How does a protein grip an exposed β-sheet? The strands offer a broad surface of aliphatic and aromatic side chains with charged groups at its edges, and a partner must cover the nonpolar part without stranding a charge or crowding a neighbour. Here the sheet belongs to proteasome assembly chaperone 3 from Baetidae, possibly as a single domain, and the binder is a nanobody. Every structure and binding verdict below is computed, not measured.

The target sequence is: MIGRGKLSSRTTADVKLNSIMIDDSIEPTTVNKPTKKQENGVIFSKPINGLHTDFFINSYTDRYFIIITQTGSIGTLLSVEKDTTRVEKEVAEVYTIKVLLGKDEEDVHTAARFLAGQLDLPKPILFSFCVKDLGINVLKSILQTLKEHLN

The starting nanobody is: QVQLVESGGGSVQAGGSLRLSCAASGSISSIALMGWFRQAPGKEREGVAALHVNNGSTYYANSVKGRFTVSLDNAKNTVYLQMNSLKPEDTALYYCAALTVGDGGGGGGDPRLYWGQGTQVTVSA

In silico complex, binder last:
């Protein structure tokens, strides 16, 4: 079955059972869906800089998958992983960023490094960004929102 | 590895409907997102619709909202794109895509995007 055996939060059966394979796009959409605890995924919406923004946060065995969209589209997909290396007897953190889909532009790289660095999660992150403006004030608001839902 | 095979393309007049299918095989348990992309001649590939396998959420380009519906039949390992009220602007090569995350059974968890070979949709005025 597509996607059923790879969830890092496999003990969280109440969120990602087979029944979620039903297409939600057919039912009337309202902004009232409650935020769920993150075991297999958390879905919520919040205005960021005055724009409706949808968030999906899911923790898989080997990484997080975080979708942030202001358009309802997927946008740019990129992977970010923190590495450590030595520079002049110091340990330095370096981020490896791979763009899987979309344009490989500086604003999404900057966004990924900023969010990954500030979140300091124990696993790599796969981001999907479809955000109109990835300026610093927007990124800080996104960061605050993510921290509230990632513990 | 994931293999994706699209079908259901063809020619139709404006206002008509088509249903695309994408059958997934291989290491499909690691798929987190499936979707449809399209590329018209001389244009860059663009996202059309996507479905989040784990929670059922769907995503659409503005140009297709209300006309296209993405769905998944997990029993058949097949994602569909129902395309209604087709317009000449929808003419393109349509690709199925699948995004894998997590440990695919020991190969390391690097995310990867797999593509089908595409199916042609032609909408005449």
């Amino acid at each position: 079955m597509i996607g059923r055996g790879k969830l890092s939060s496999r003990t969280t059966a109440d969120v990602k059972l087979n029944s979620i394979m039903i297409d939600d796009s057919i039912e009337p959409t309202t902004v009232n869906k409650p935020t769920k605890k993150q075991e297999n995924g958390v879905i919520f919406s919040k205005p960021i800089n005055g724009l409706h923004t949808d968030f999906f946060i899911n923790s898989y065995t080997d990484r997080y998958f975080i979708i942030i969209t202001q358009t309802g589209s997927i946008g740019t997909l990129l992977s970010v992983e923190k590495d450590t290396t030595r520079v002049e007897k110091e340990v330095a953190e370096v981020y490896t960023i791979k763009v899987l889909l979309g344009k490989d532009e500086e604003d999404v790289h900057t966004a990924a490094r900023f969010l990954a660095g500030q979140l300091d999660l124990p696993k790599p992150i796969l981001f999907s960004f479809c955000v109109k403006d990835l300026g610093i004030n927007v990124l800080k608001s996104i960061l605050q929102t993510l921290k509230e839902h990632l513990n | 590895q994931v293999q994706l095979v699209e079908s259901g393309g063809g020619s139709v007049q404006a206002g008509g409907s088509l249903r695309l299918s994408c059958a997934a095989s291989g290491s499909i348990s690691s798929i987190a997102l499936m979707g449809w992309f399209r590329q018209a001649p001389g244009k860059e590939r663009e996202g059309v619709a996507a479905l989040h396998v784990n929670n059922g959420s769907t995503y659409y380009a503005n140009s297709v909202k209300g006309r296209f519906t993405v769905s998944l039949d997990n029993a058949k390992n097949t994602v569909y794109l129902q395309m209604n009220s087709l317009k000449p602007e929808d003419t393109a090569l349509y690709y199925c895509a699948a995004l894998t995350v997590g440990d695919g059974g020991g190969g390391g968890g690097d995310p990867r995007l797999y593509w089908g070979q595409g199916t042609q949709v032609t909408v005449s005025a």

Residues are numbered sequentially along each chain, with no antibody scheme. Initially, the binder's CDR2 lies over target I43, F65, I67 and I74, while CDR3 covers Y60, R63, L77 and L126. CDR1 and nearby framework residues meet the target's N-terminus. All substitutions are in the binder.

The first design carries V101E, and predicted binding goes down sharply. In CDR3, the valine rests against target Y60 and R63; with glutamate, no reliable complex emerges. A nearby arginine might seem to invite an acid, but the valine probably uses its hydrocarbon stem, where a carboxylate would be costly to bury.

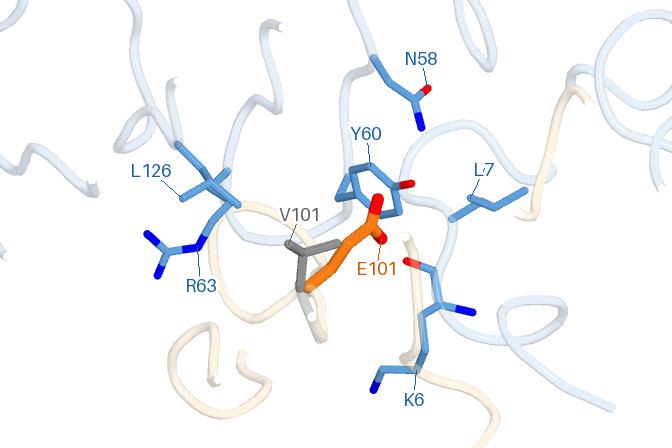
V101E laid onto the earlier pose near target Y60 and R63, with the old side chain gray, the new one orange and target residues blue. Dashes in these pictures mark polar contacts in a single prediction; the text goes by what most predictions agree on, which may be fewer bonds.

In the model, L99I appears to compromise binding severely. This CDR3 leucine lies against target F65, L77 and L126, whereas the isoleucine variant cannot be placed with confidence. The two are isomers, so shape is a likelier cause than hydrophobicity.

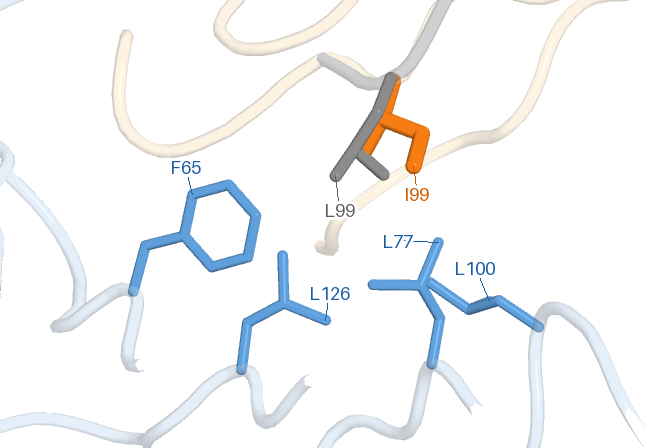
L99I laid onto the earlier pose beside target F65, L77 and L126.

The Y59R+G102L+P111M design is set against the starting one, and its predicted binding is far inferior. Binder Y59 covers target I67, G72 and I74, the G102 backbone hydrogen-bonds to target D62, and P111 lies on target R63, S79 and L126. With all of them replaced, no dependable pose remains, and the blame cannot be apportioned.

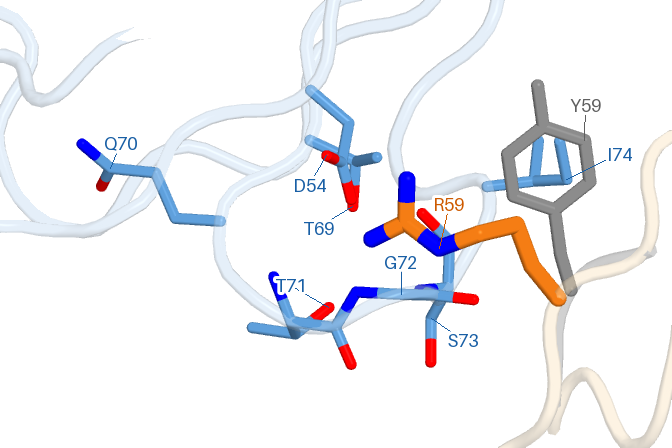
Y59R laid onto the earlier pose near target T69, G72 and I74.

With N55Q+S57V+D110E, the modelled hold on the target tightens. In CDR2, the longer Q55 leaves target I43 to reach F56 and N40, hydrogen-bonding to the latter's backbone. V57 settles against I43, which serine only grazed. In CDR3, E110 keeps the salt bridge to target K98 without the aspartate's close approach to the like-charged E81. Any of these could help, although the binder shifts and its N54 loses a hydrogen bond to target Y60. This becomes the best design so far.

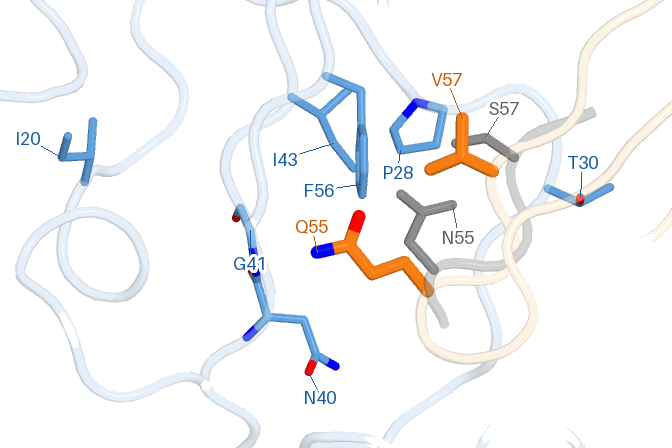
N55Q and S57V with target N40, I43 and F56.

For I28T+H52F, predicted affinity is much lower. In CDR1, I28 contacts target M1 and I2 and shares a backbone hydrogen bond with G3; threonine keeps no lasting contact, and binder A24, I31 and M34 also release I2. In CDR2, F52 meets the same target F56, F65 and I67 as histidine. The released N-terminus is conspicuous, but either substitution could be responsible.

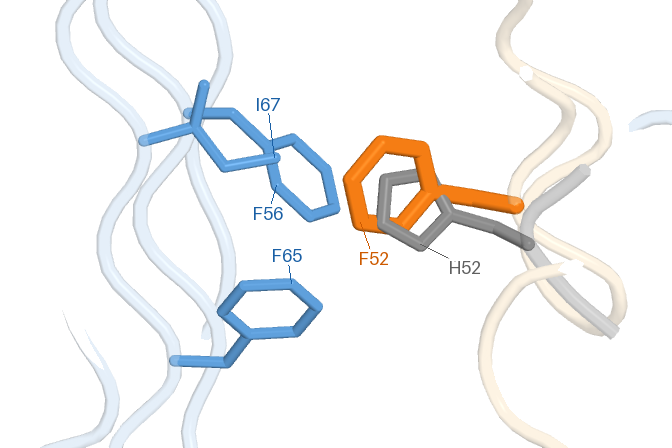
H52F among target F56, F65 and I67.

After P111Y, computed binding falls steeply. The CDR3 proline nestles among target R63, S79, L100 and L126, and the tyrosine variant finds no convincing pose. The larger ring may not fit, and the loop may miss proline's rigidity.

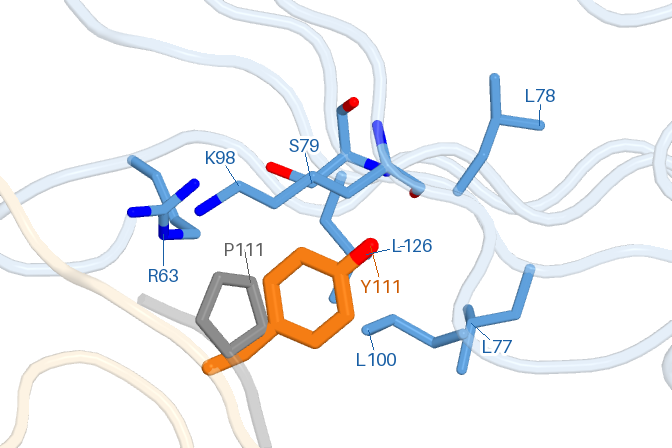
P111Y laid onto the earlier pose near target R63, S79, L100 and L126.

The pair A32I+V53T appears to boost binding in the calculation. In CDR1, alanine at this stage reaches only target Y60, while isoleucine spans Y60 and F65. In CDR2, T53 keeps valine's contact with target I2 and adds a hydrogen bond to the G3 backbone. The pose moves, drawing binder P111 off target S79. Fuller packing and the new bond are both plausible contributors, and both substitutions are carried forward.

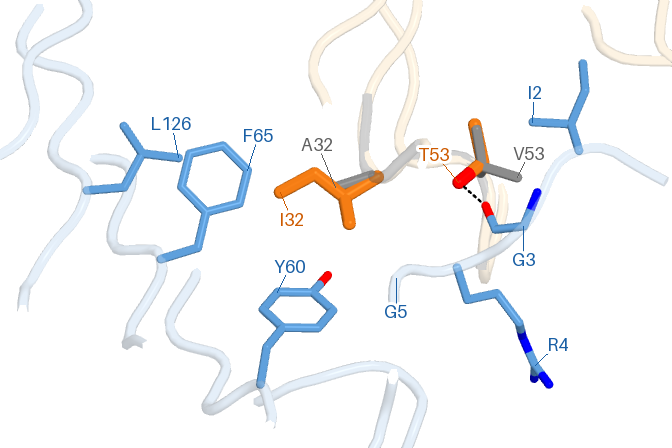
V53T and A32I with target I2, G3, Y60 and F65.

When H52L is set against the best design so far, its predicted binding is superior. In the current pose the histidine touches only target F56; leucine, with some repositioning of the binder, engages F56, F65 and I67. A flexible, nonpolar side chain seems to suit this hydrophobic cluster better than a polar ring. L52 is kept.

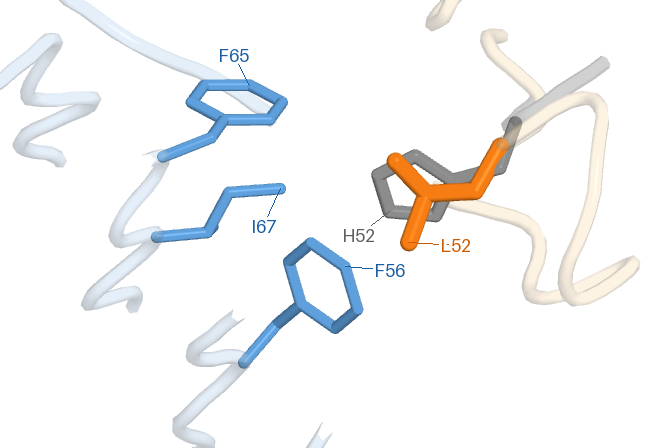
H52L with target F56, F65 and I67.

With L99V, the modelled hold is essentially unchanged. Valine retains target L77 but gives up F65 and L126. As the binder shifts, its P111 gains target S79 and its L113 gains target L100, perhaps in compensation. Valine is β-branched like isoleucine, so branching alone cannot explain the earlier result here. Leucine stays.

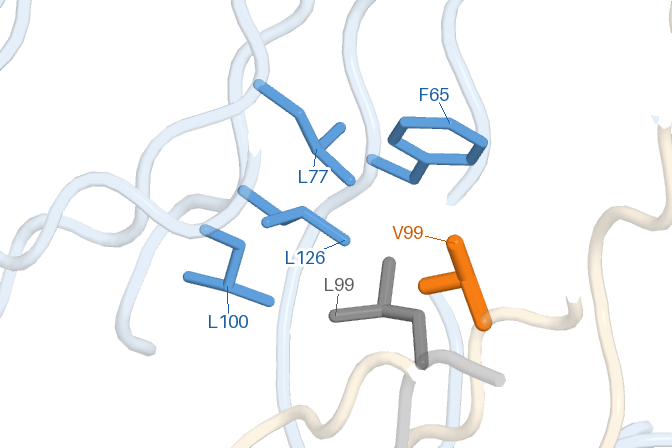
L99V near target F65, L77, L100 and L126.

For I32M+L52Y, expected affinity is far lower. M32 meets target Y60 and F65 just as isoleucine does, while Y52 keeps F65 and I67 but loses F56. The pose changes, bringing binder E110 against target K98. A bulky, hydroxyl-bearing ring may sit poorly in the cluster, though methionine's part is not separated.

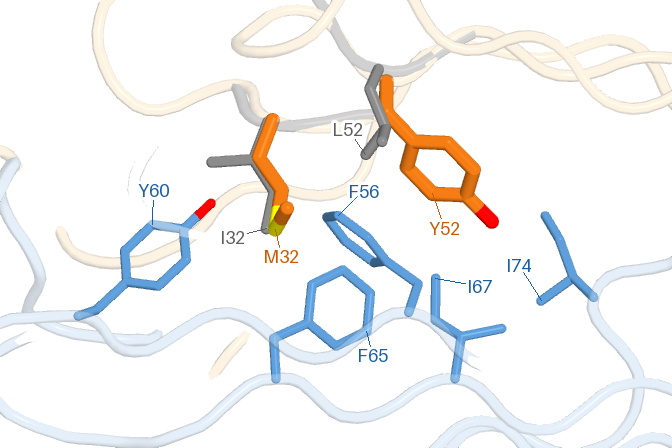
L52Y and I32M with target F56, Y60, F65 and I67, the old binder laid onto the new pose.

After D103L, predicted binding stays about where it was. This CDR3 aspartate has no persistent partner, and leucine merely brushes target Y60 and T61. A hydrophobic group presumably earns little unless it is buried, and the substitution is not kept.

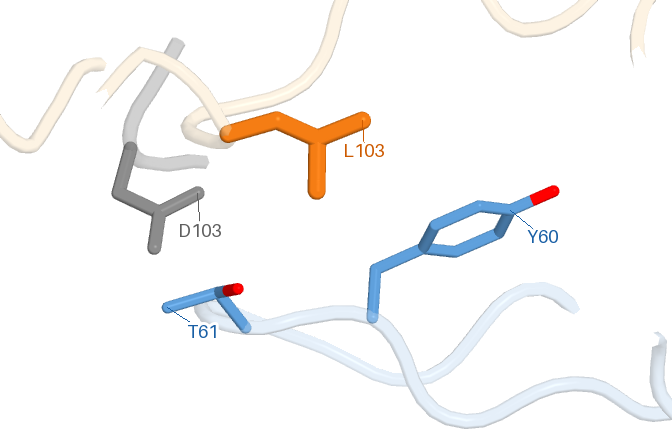
D103L beside target Y60 and T61.

In the model, I32W+Q55L+V101K appears to compromise binding badly. W32 keeps target Y60 but trades F65 for R63 and L126. L55 leaves target F56 for G41 and I43. K101 forms a salt bridge with target D62 in place of valine's packing on Y60 and R63, and binder N54 moves against that tyrosine. The new contacts evidently do not repay the combined disturbance.

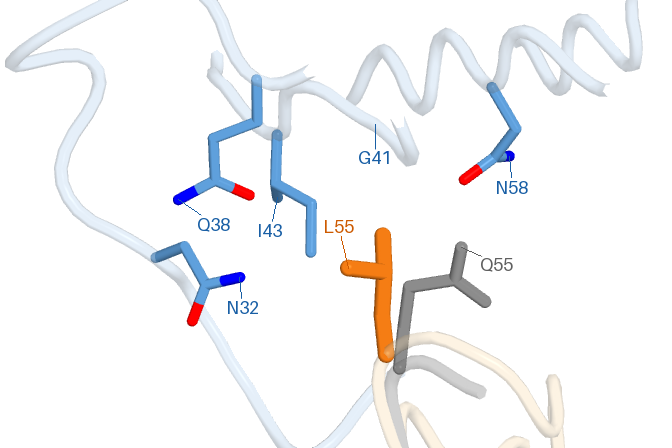
Q55L near target G41 and I43, the old binder laid onto the new pose.

Set against the best design so far, G56E is indistinguishable in predicted binding. The CDR2 glycine makes no regular contact, and glutamate only skims target K16, S19, I22 and D23, while binder V57 slips off target I43. This position seems peripheral, and glycine remains.

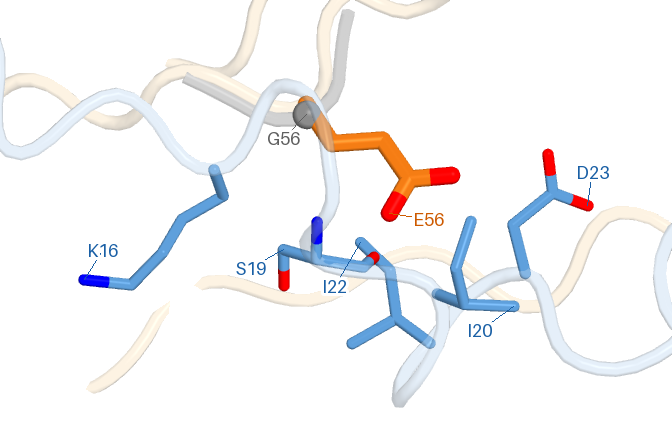
G56E near target K16, S19, I22 and D23, the old binder laid onto the new pose.

With I32F+Y59V, the modelled hold loosens greatly. I32 bridges target Y60 and F65, and Y59 now spreads across target I67, T69, G72 and I74; the variant yields no trustworthy complex. Valine is probably too small to cover that patch, but crowding by F32 is also possible.

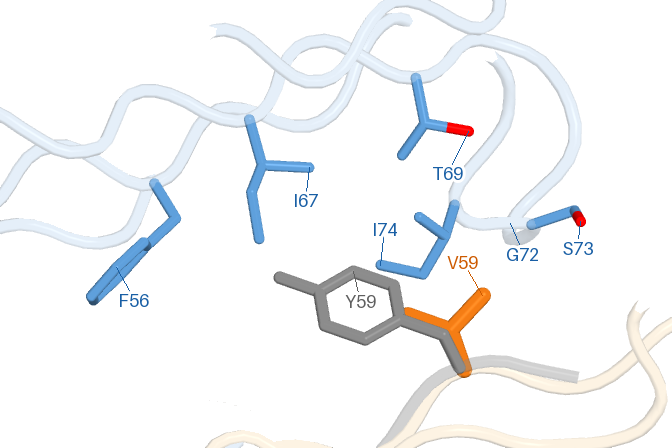
Y59V laid onto the earlier pose near target I67, T69, G72 and I74.

For G56Q+Y59F+P111F, predicted affinity is much lower. Q56 just grazes target G5, and each phenylalanine keeps its predecessor's partners: target I67, T69, G72 and I74 for F59, and R63 and L126 for F111. The binder shifts and its L33 loses target I74, but the contacts scarcely explain so large a drop.

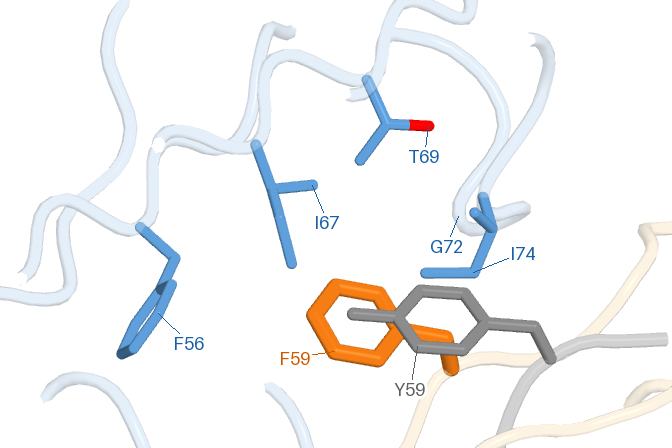
Y59F with target I67, T69, G72 and I74.

After L52F, computed binding goes down markedly. Phenylalanine touches the same target F56, F65 and I67, yet the binder is displaced. Its L33 gains target F65 and its Q55 hydrogen-bonds to target N58, but L33 loses I74 and binder Y59 loses both I67 and I74. The rigid ring apparently fits only at its neighbours' expense.

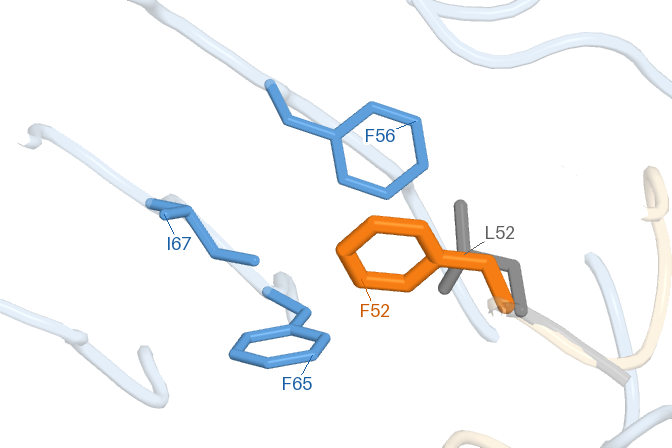
L52F among target F56, F65 and I67, the old binder laid onto the new pose.

The combination L52G+G102E+E110D appears, by prediction, to compromise binding heavily. G52 abandons target F56, F65 and I67, while E102, like glycine in the current pose, only skirts target D62. D110 makes a salt bridge to target K98, which E110 by now only brushes, but again approaches E81. In the shifted pose binder Y59 loses target T69, while N54 and P111 gain target N58 and S79, respectively. The emptied hydrophobic cluster is a likely cause, though not an isolated one.

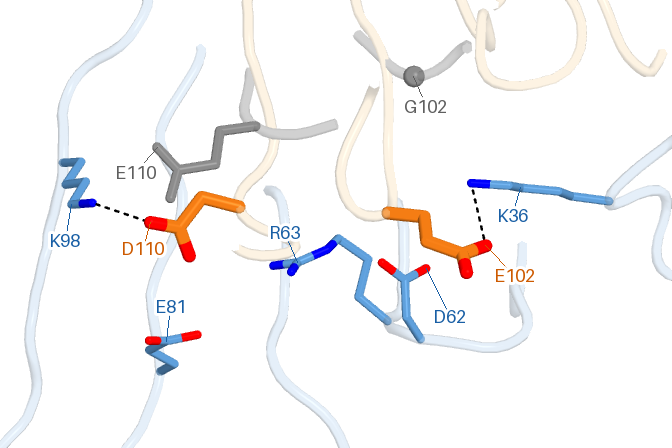
E110D and G102E with target D62, E81 and K98.

The best design overall is the one completed by H52L. It carries A32I+H52L+V53T+N55Q+S57V+D110E, has a confidently modelled interface and is predicted to bind far better than the starting nanobody.

Its sequence is: QVQLVESGGGSVQAGGSLRLSCAASGSISSIILMGWFRQAPGKEREGVAALLTNQGVTYYANSVKGRFTVSLDNAKNTVYLQMNSLKPEDTALYYCAALTVGDGGGGGGEPRLYWGQGTQVTVSA

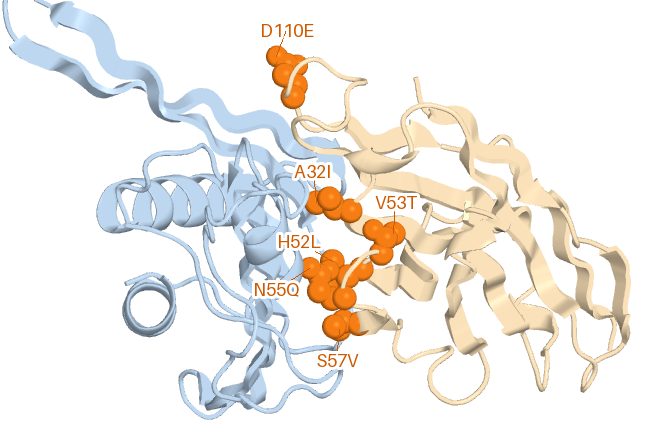
The final complex, with the target pale blue, the binder pale orange and side chains that differ from the start as orange spheres.

For this target, the predictions favor close-fitting, mostly aliphatic coverage of the sheet. The clearest case is binder position 52, where leucine against target F56, F65 and I67 outperforms histidine and phenylalanine. Position 99 takes leucine or valine over target L77, but not isoleucine. Valine at 101 and proline at 111 suit the surface around target R63, where glutamate and tyrosine, respectively, fare badly.

Other preferences rest on combined substitutions and are less certain: isoleucine at 32 across target Y60 and F65, threonine at 53, glutamine at 55 beside target F56, valine at 57 on target I43, tyrosine at 59 over target I67 and I74, and glutamate at 110. Binder F37, L113 and W115 enclose target L101 but are never varied. The predictions argue against larger rings at closely packed positions and against trading nonpolar packing for charge, and they show no gain from the substitutions tried alone at the peripheral positions 56 and 103.